Scientist: The target is the thiamine biosynthesis protein ThiS from Chlorobiales: MTNQITLNGKVLPIERELTVVEFLRQQNISPDEKGIAIAINEAVINRRAWERVRIKANDRVEIVHATQGG

The starting nanobody, numbered sequentially along its chain, is: EVQLAESGGGLVEPGGSLRLSCAASGRILGINAMGWGRQAPGKQRELVATIFSSGALYYVDSVKGRFTISRDNAKNTVYLQMNSLKPEDTAVYYCNALVQLSEGNTRFSWGQGTQVTVSS

In silico complex, binder last:
């Protein structure tokens, strides 16, 4: 399948390119939540760029957030 | 299960420095990210710095230019060099890691915390 990404090592389908903001909402993570760090393909994406940077097929996405519980 | 062992906290005067260390141990296939969060009294826990497996670095704006994260991959250890410390840096600092336990099985874990107190 050509329309997929990895999120924290897990394969996920992606139906279209999404901004980081759109993707966070799809994952039920509020973009306004403090304590979120995001890397796409070896680059950390600054919060100021989340509305314009897009996640697309074959991207490796890693998300860390402070409210994530065990 | 994964264990995170923190060290290096303490009491320091404003303008001083501390170096935190955290080692990850247990049944680990790989480490996608390691880093530090902190929680001050009456506040929510925040991410302070993260180093991703790629080498990409995240810092919260309030510590940029003062804190440096680094890692030793051979030891699964992350370090936080904290310089020019301010009273507002006072918090319990928690190591964190995004750890791959097996294929498709990734967990985010926190350590027990180490107190950093910056007091005049």
């Amino acid at each position: 399948m050509t329309n997929q990404i990895t999120l924290n090592g897990k394969v996920l389908p992606i139906e279209r390119e999404l901004t980081v903001v759109e993707f966070l909402r799809q994952q039920n993570i509020s973009p306004d939540e403090k304590g979120i760090a995001i890397a796409i393909n070896e680059a950390v994406i600054n919060r100021r760029a989340w509305e314009r940077v897009r996640i697309k097929a074959n991207d490796r996405v890693e998300i860390v957030h402070a409210t994530q519980g065990g | 299960e994964v264990q995170l062992a923190e060290s290096g906290g303490g009491l320091v005067e404003p303008g001083g420095s501390l170096r935190l260390s955290c080692a990850a141990s247990g049944r680990i296939l790989g480490i996608n990210a390691m880093g530090w969060g902190r929680q001050a009294p009456g506040k929510q826990r925040e991410l302070v710095a993260t180093i991703f497996s790629s080498g990409a670095l995240y810092y919260v704006d309030s510590v940029k230019g003062r804190f440096t994260i680094s890692r030793d991959n051979a030891k699964n250890t992350v370090y936080l060099q904290m310089n020019s410390l301010k009273p507002e840096d006072t918090a319990v600092y928690y190591c964190n890691a995004l750890v791959q336990l097996s294929e498709g099985n990734t967990r985010f874990s926190w350590g027990q915390g180490t107190q950093v107190t910056v007091s005049s």

Colleague: All structures and binding effects here come from computation rather than measurement.

Scientist: Binder F52, in CDR2, rests against target A37, A39, V44, E62 and V64, while binder F108, in CDR3, meets V64. Does predicted binding rise with F52I plus F108W?

Colleague: No, it falls sharply, and no reliable bound arrangement emerges. Losing one ring and enlarging the other may spoil the fit, but their effects can't be separated. The starting design remains the parent sequence.

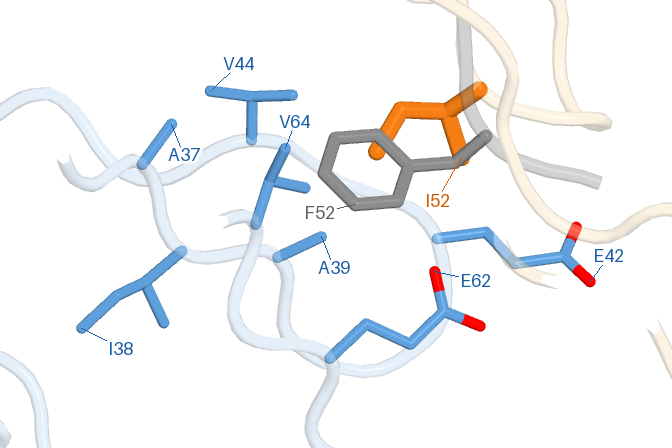
F52I near target A37, A39 and V64, with the old side chain gray, the new one orange and target residues blue. Only one of the repeated predictions is pictured each time, with dashes for its possible hydrogen bonds; the description keeps to bonds found in a majority of the models.

Scientist: Binder Q100, in CDR3, has no lasting contact with the target. Would Q100E help or hurt the modelled interaction?

Colleague: Help, and this becomes the parent sequence. E100 makes no lasting contact either, so the cause is unclear. Elsewhere, binder S54 gains a hydrogen bond to target E62, binder A56 reaches target E42, and binder F52 trades target V44 for I63.

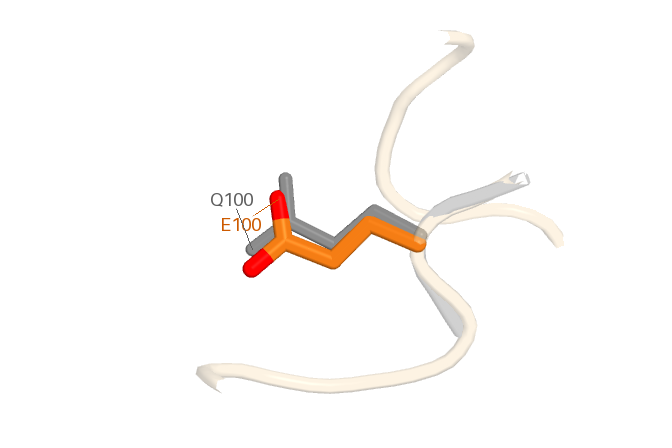
Q100E, with the old binder laid onto the new pose and no target residue close enough to draw.

Scientist: In CDR2, S53 hydrogen-bonds to target R60 and E62, and S54 bonds to E62 and touches E42. Does S53P with S54Q raise, lower or preserve predicted binding?

Colleague: It lowers it, so neither is kept. The proline lies against target E62 and the glutamine against E42, but both serines' hydrogen bonds are gone. That loss probably matters, though neither substitution can be blamed individually.

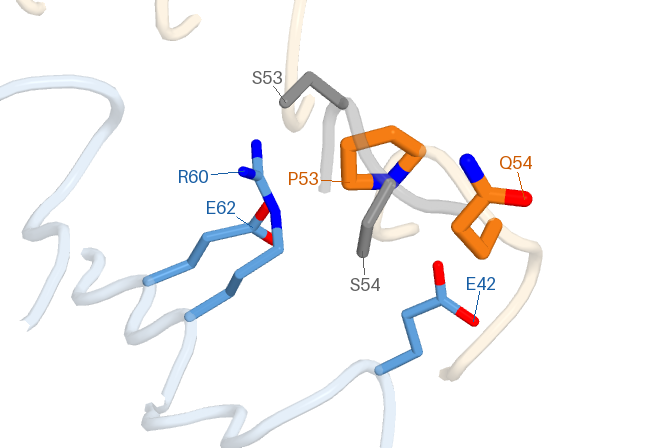
S53P and S54Q beside target E42, R60 and E62.

Scientist: Binder F52 now covers target A37, A39, E62, I63 and V64. What does F52S do to computed affinity?

Colleague: It drops steeply, and the binder can't be placed with any certainty. A small polar serine presumably leaves that largely hydrophobic patch uncovered. F52 stays.

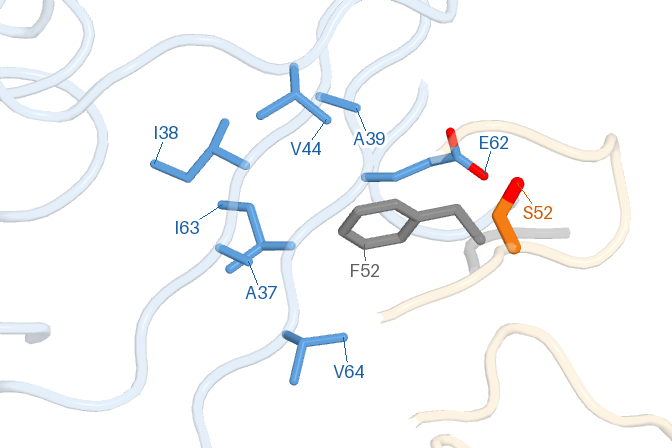
F52S laid onto the earlier design's pose, near target A37, A39, I63 and V64.

Scientist: Binder L98, in CDR3, only grazes target N8 and I63. A basic question, but what does L98F do to expected affinity?

Colleague: It reduces it greatly, so leucine stays. The ring settles against target N8, but binder N32 and W110 lose hydrogen bonds to the backbone of target N8 and T67, respectively. The extra bulk may nudge neighbouring contacts apart.

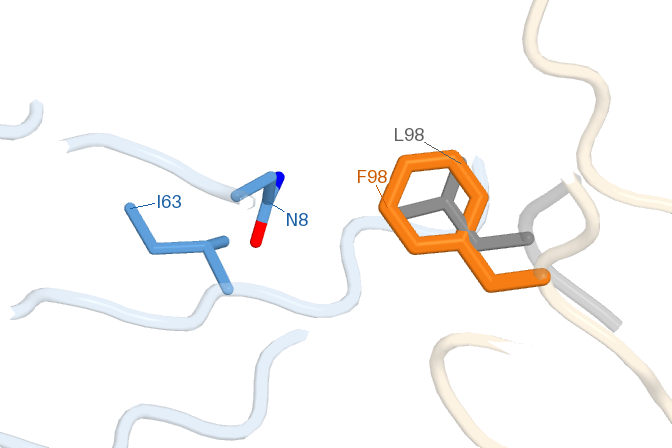
L98F beside target N8 and I63.

Scientist: Binder Y58, in CDR2, lies against target A37 and V44. Say we engineer in Y58V: a predicted gain, loss or no real change?

Colleague: A loss, and we keep tyrosine. Valine reaches the same residues, yet binder S53 and S54 lose hydrogen bonds to target E62. The larger ring may help hold CDR2 in position.

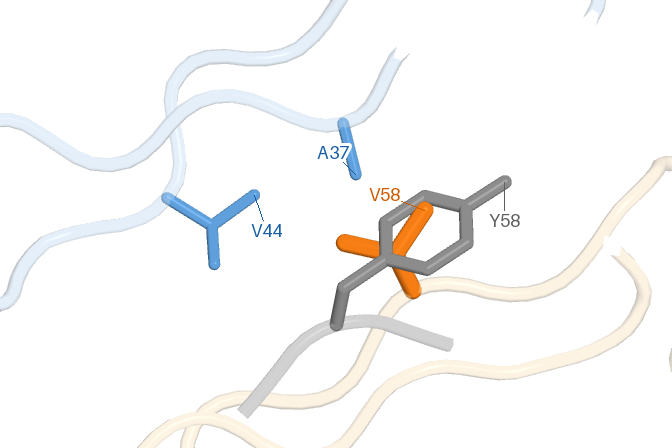
Y58V against target A37 and V44.

Scientist: Binder F108 sits on target V64 and A66. Does modelled binding go up after F108L?

Colleague: No, it goes far down, and F108 stays. Leucine retains only target V64, the binder shifts, and its F52 loses target A37 and I63. Leucine is hydrophobic too, so the ring's size or flat shape probably counts.

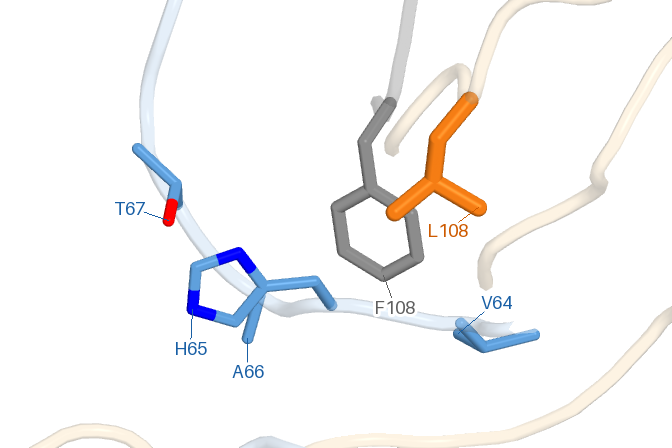
F108L near target V64, H65, A66 and T67.

Scientist: Back to binder F52, over target A37, A39 and E62 through V64. Is F52L expected to help or hurt?

Colleague: Hurt, badly, leaving no trustworthy model of the complex. Together with the serine result, this suggests that the patch needs a broad ring and hydrophobicity alone is insufficient. The parent sequence is unchanged.

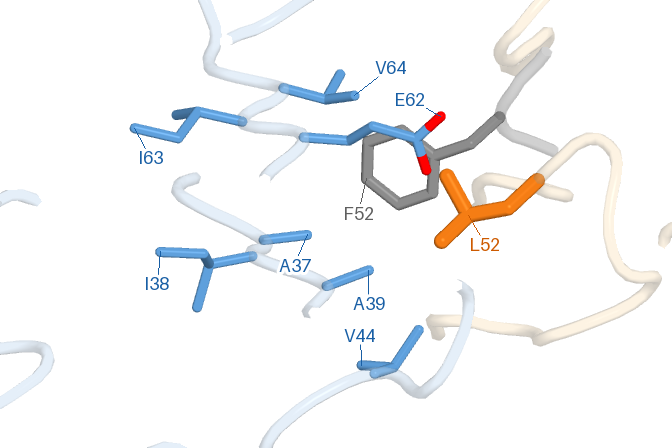
F52L among target A37, A39, E62, I63 and V64.

Scientist: Binder S53 has those hydrogen bonds to target R60 and E62. Would S53R raise, lower or preserve computed binding?

Colleague: Raise it, giving a new parent sequence. Arginine gives up those bonds and only brushes target E62, so the contacts don't explain the gain. Loose attraction to that acidic residue is possible, though target R60 is also nearby.

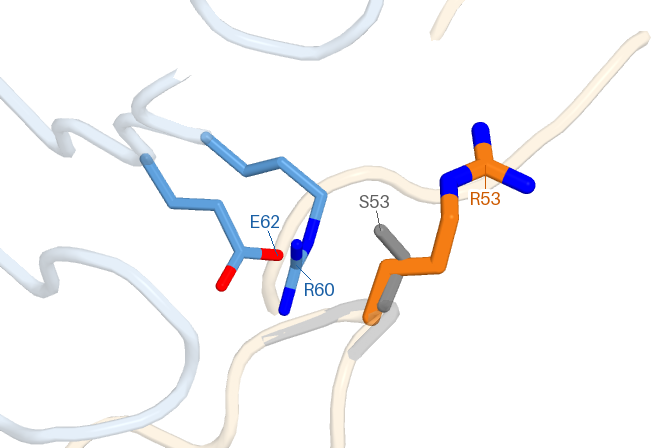
S53R beside target R60 and E62.

Scientist: With R53 in place, binder F108 still touches target V64 and A66. What does F108L do to predicted affinity here?

Colleague: It again lowers it sharply, and is dropped. Leucine reaches both residues this time, but binder W110 loses its hydrogen bond to the backbone of target T67. Apparently, touching the same residues doesn't reproduce the ring's fit.

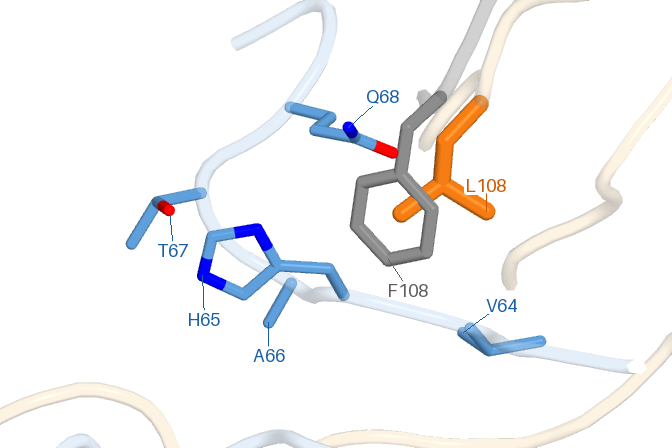
F108L beside target V64 through Q68.

Scientist: Binder A33, in CDR1, and T50, in CDR2, each just skim target V64. What do A33S and T50V together do to expected affinity?

Colleague: They raise it, and both join the parent sequence. S33 still only skims target V64, whereas V50 now nestles against it. Swapping threonine's hydroxyl for a methyl plausibly suits that nonpolar neighbour, but neither substitution appears alone, so the credit belongs to the pair.

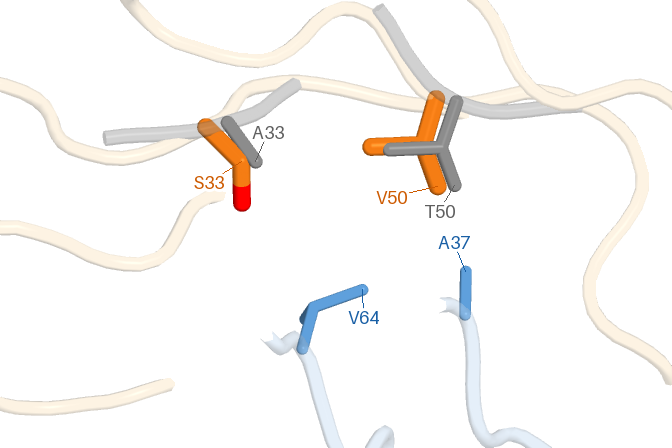
T50V and A33S near target A37 and V64.

Scientist: Binder S54 touches target E42 and bonds to E62 through both backbone and side chain, while binder L57 brushes target V44. With S54G and L57Q, is the prediction a gain, a loss or neither?

Colleague: A large loss, so both are discarded. Q57 still brushes target V44, but G54 has only faint contact with E42 and E62, and no hydrogen bonds to them. Removing the hydroxyl and loosening the loop could explain it, although L57Q may contribute.

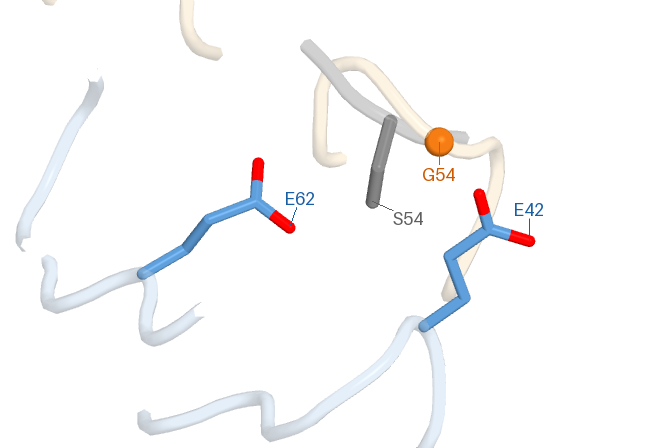
S54G near target E42 and E62.

Scientist: Binder N32, in CDR1, lightly touches target N8 and E62, and F52 covers its usual patch. Does computed binding rise with N32T plus F52M?

Colleague: No, it falls a long way, and neither is kept. T32 has no persistent contact. M52 covers much of the patch, exchanging target I63 for I38, while binder V50 loses target V64. Flexible methionine may be a poor stand-in for the ring, but N32T clouds that reading.

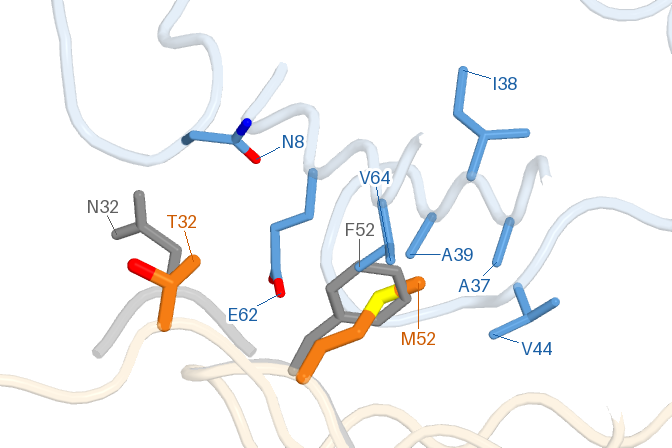
F52M and N32T near target N8, A37, I38, E62 and V64.

Scientist: The backbone of binder R53 now hydrogen-bonds to target E62, and S54 engages both E42 and E62. Would R53Y with S54R help or hurt in the model?

Colleague: Hurt, heavily, so the parent sequence stands. Y53 keeps the backbone bond. R54 forms a salt bridge with target E42, but lacks serine's bonds to E62 and crowds the like-charged target R60. Binder D61 also loses its salt bridge to target R48. Those costs probably outweigh the new pairing, with tyrosine's share unknown.

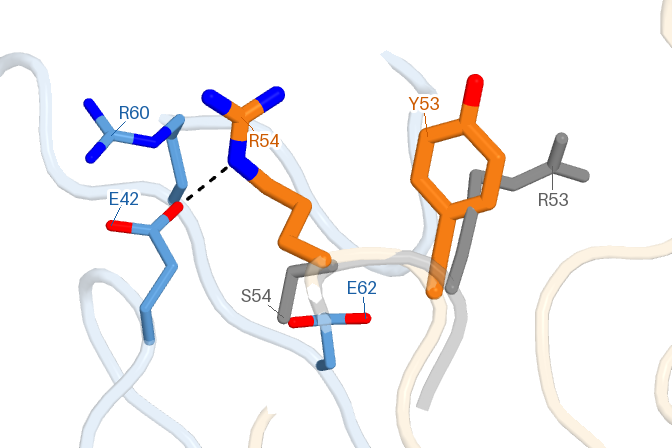
S54R and R53Y beside target E42, R60 and E62.

Scientist: Binder V50 and F52 both meet target V64, with F52 extending to A37, A39, E62 and I63. Do V50L and F52V raise, lower or preserve predicted binding?

Colleague: They lower it drastically, and no dependable complex results. Extra bulk at 50 apparently can't compensate for the missing ring, though this says little about V50L alone. Neither carries forward.

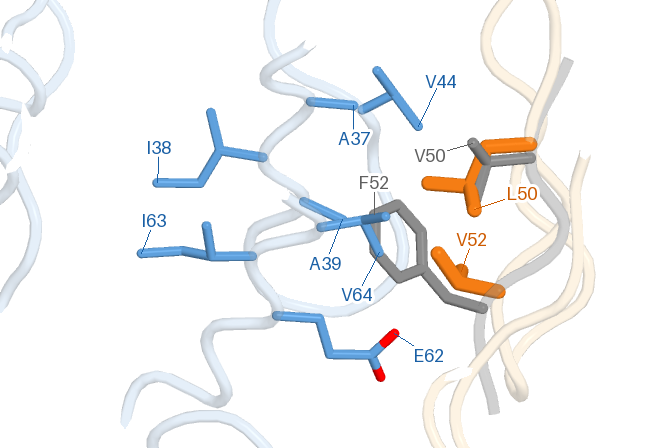
F52V and V50L near target A37, A39, E62 and V64.

Scientist: Binder A56, in CDR2, rests on target E42. What does A56Y do to modelled affinity?

Colleague: It lowers it greatly, so alanine stays. Tyrosine spreads across target E42, A43 and V44, but binder S54 loses its hydrogen bonds to target E62, and binder F52 loses target I63. The ring probably displaces the loop, costing more than the added contact provides.

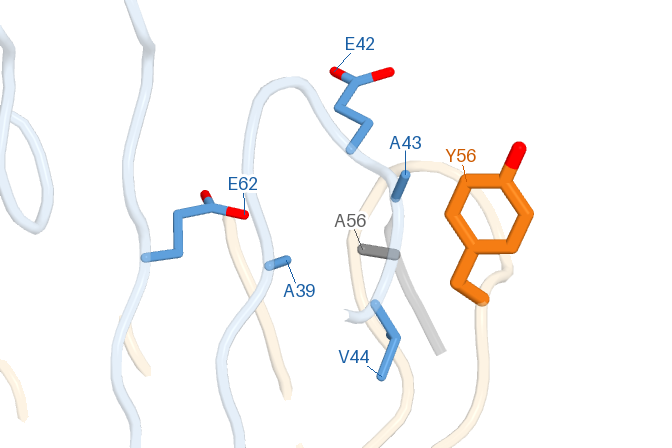
A56Y near target E42, A43, V44 and E62.

Scientist: Which design comes out best overall?

Colleague: The one carrying A33S, T50V, S53R and Q100E. It is predicted to bind far better than the start, with a confidently modelled interface. Its sequence is: EVQLAESGGGLVEPGGSLRLSCAASGRILGINSMGWGRQAPGKQRELVAVIFRSGALYYVDSVKGRFTISRDNAKNTVYLQMNSLKPEDTAVYYCNALVELSEGNTRFSWGQGTQVTVSS

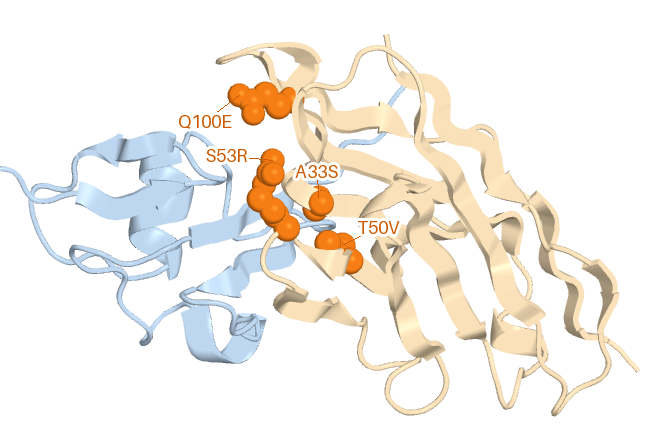
The whole final complex, with the target pale blue, the binder pale orange and side chains that differ from the start as orange spheres.

Scientist: So what does this target want from a binder?

Colleague: The predictions favor aromatic rings over its hydrophobic strand surface: binder F52 across target A37, A39, I63 and V64, binder F108 on V64 and A66, and binder Y58 on A37 and V44. Beside target E42 and E62, they favor small binder residues, with S54 supplying hydrogen bonds and A56 leaving the loop room. The binder's framework adds L47 against target G35, a salt bridge from D61 to target R48, and a hydrogen bond from W110 to the backbone of target T67.

They also favor binder V50 against target V64, as a pair with S33, along with binder R53 and E100, whose benefits the contacts don't explain. Avoid replacing the rings with smaller side chains, giving up the hydrogen bonds at binder position 54, or adding bulk at 56 or 98, where new contacts come at the expense of existing ones.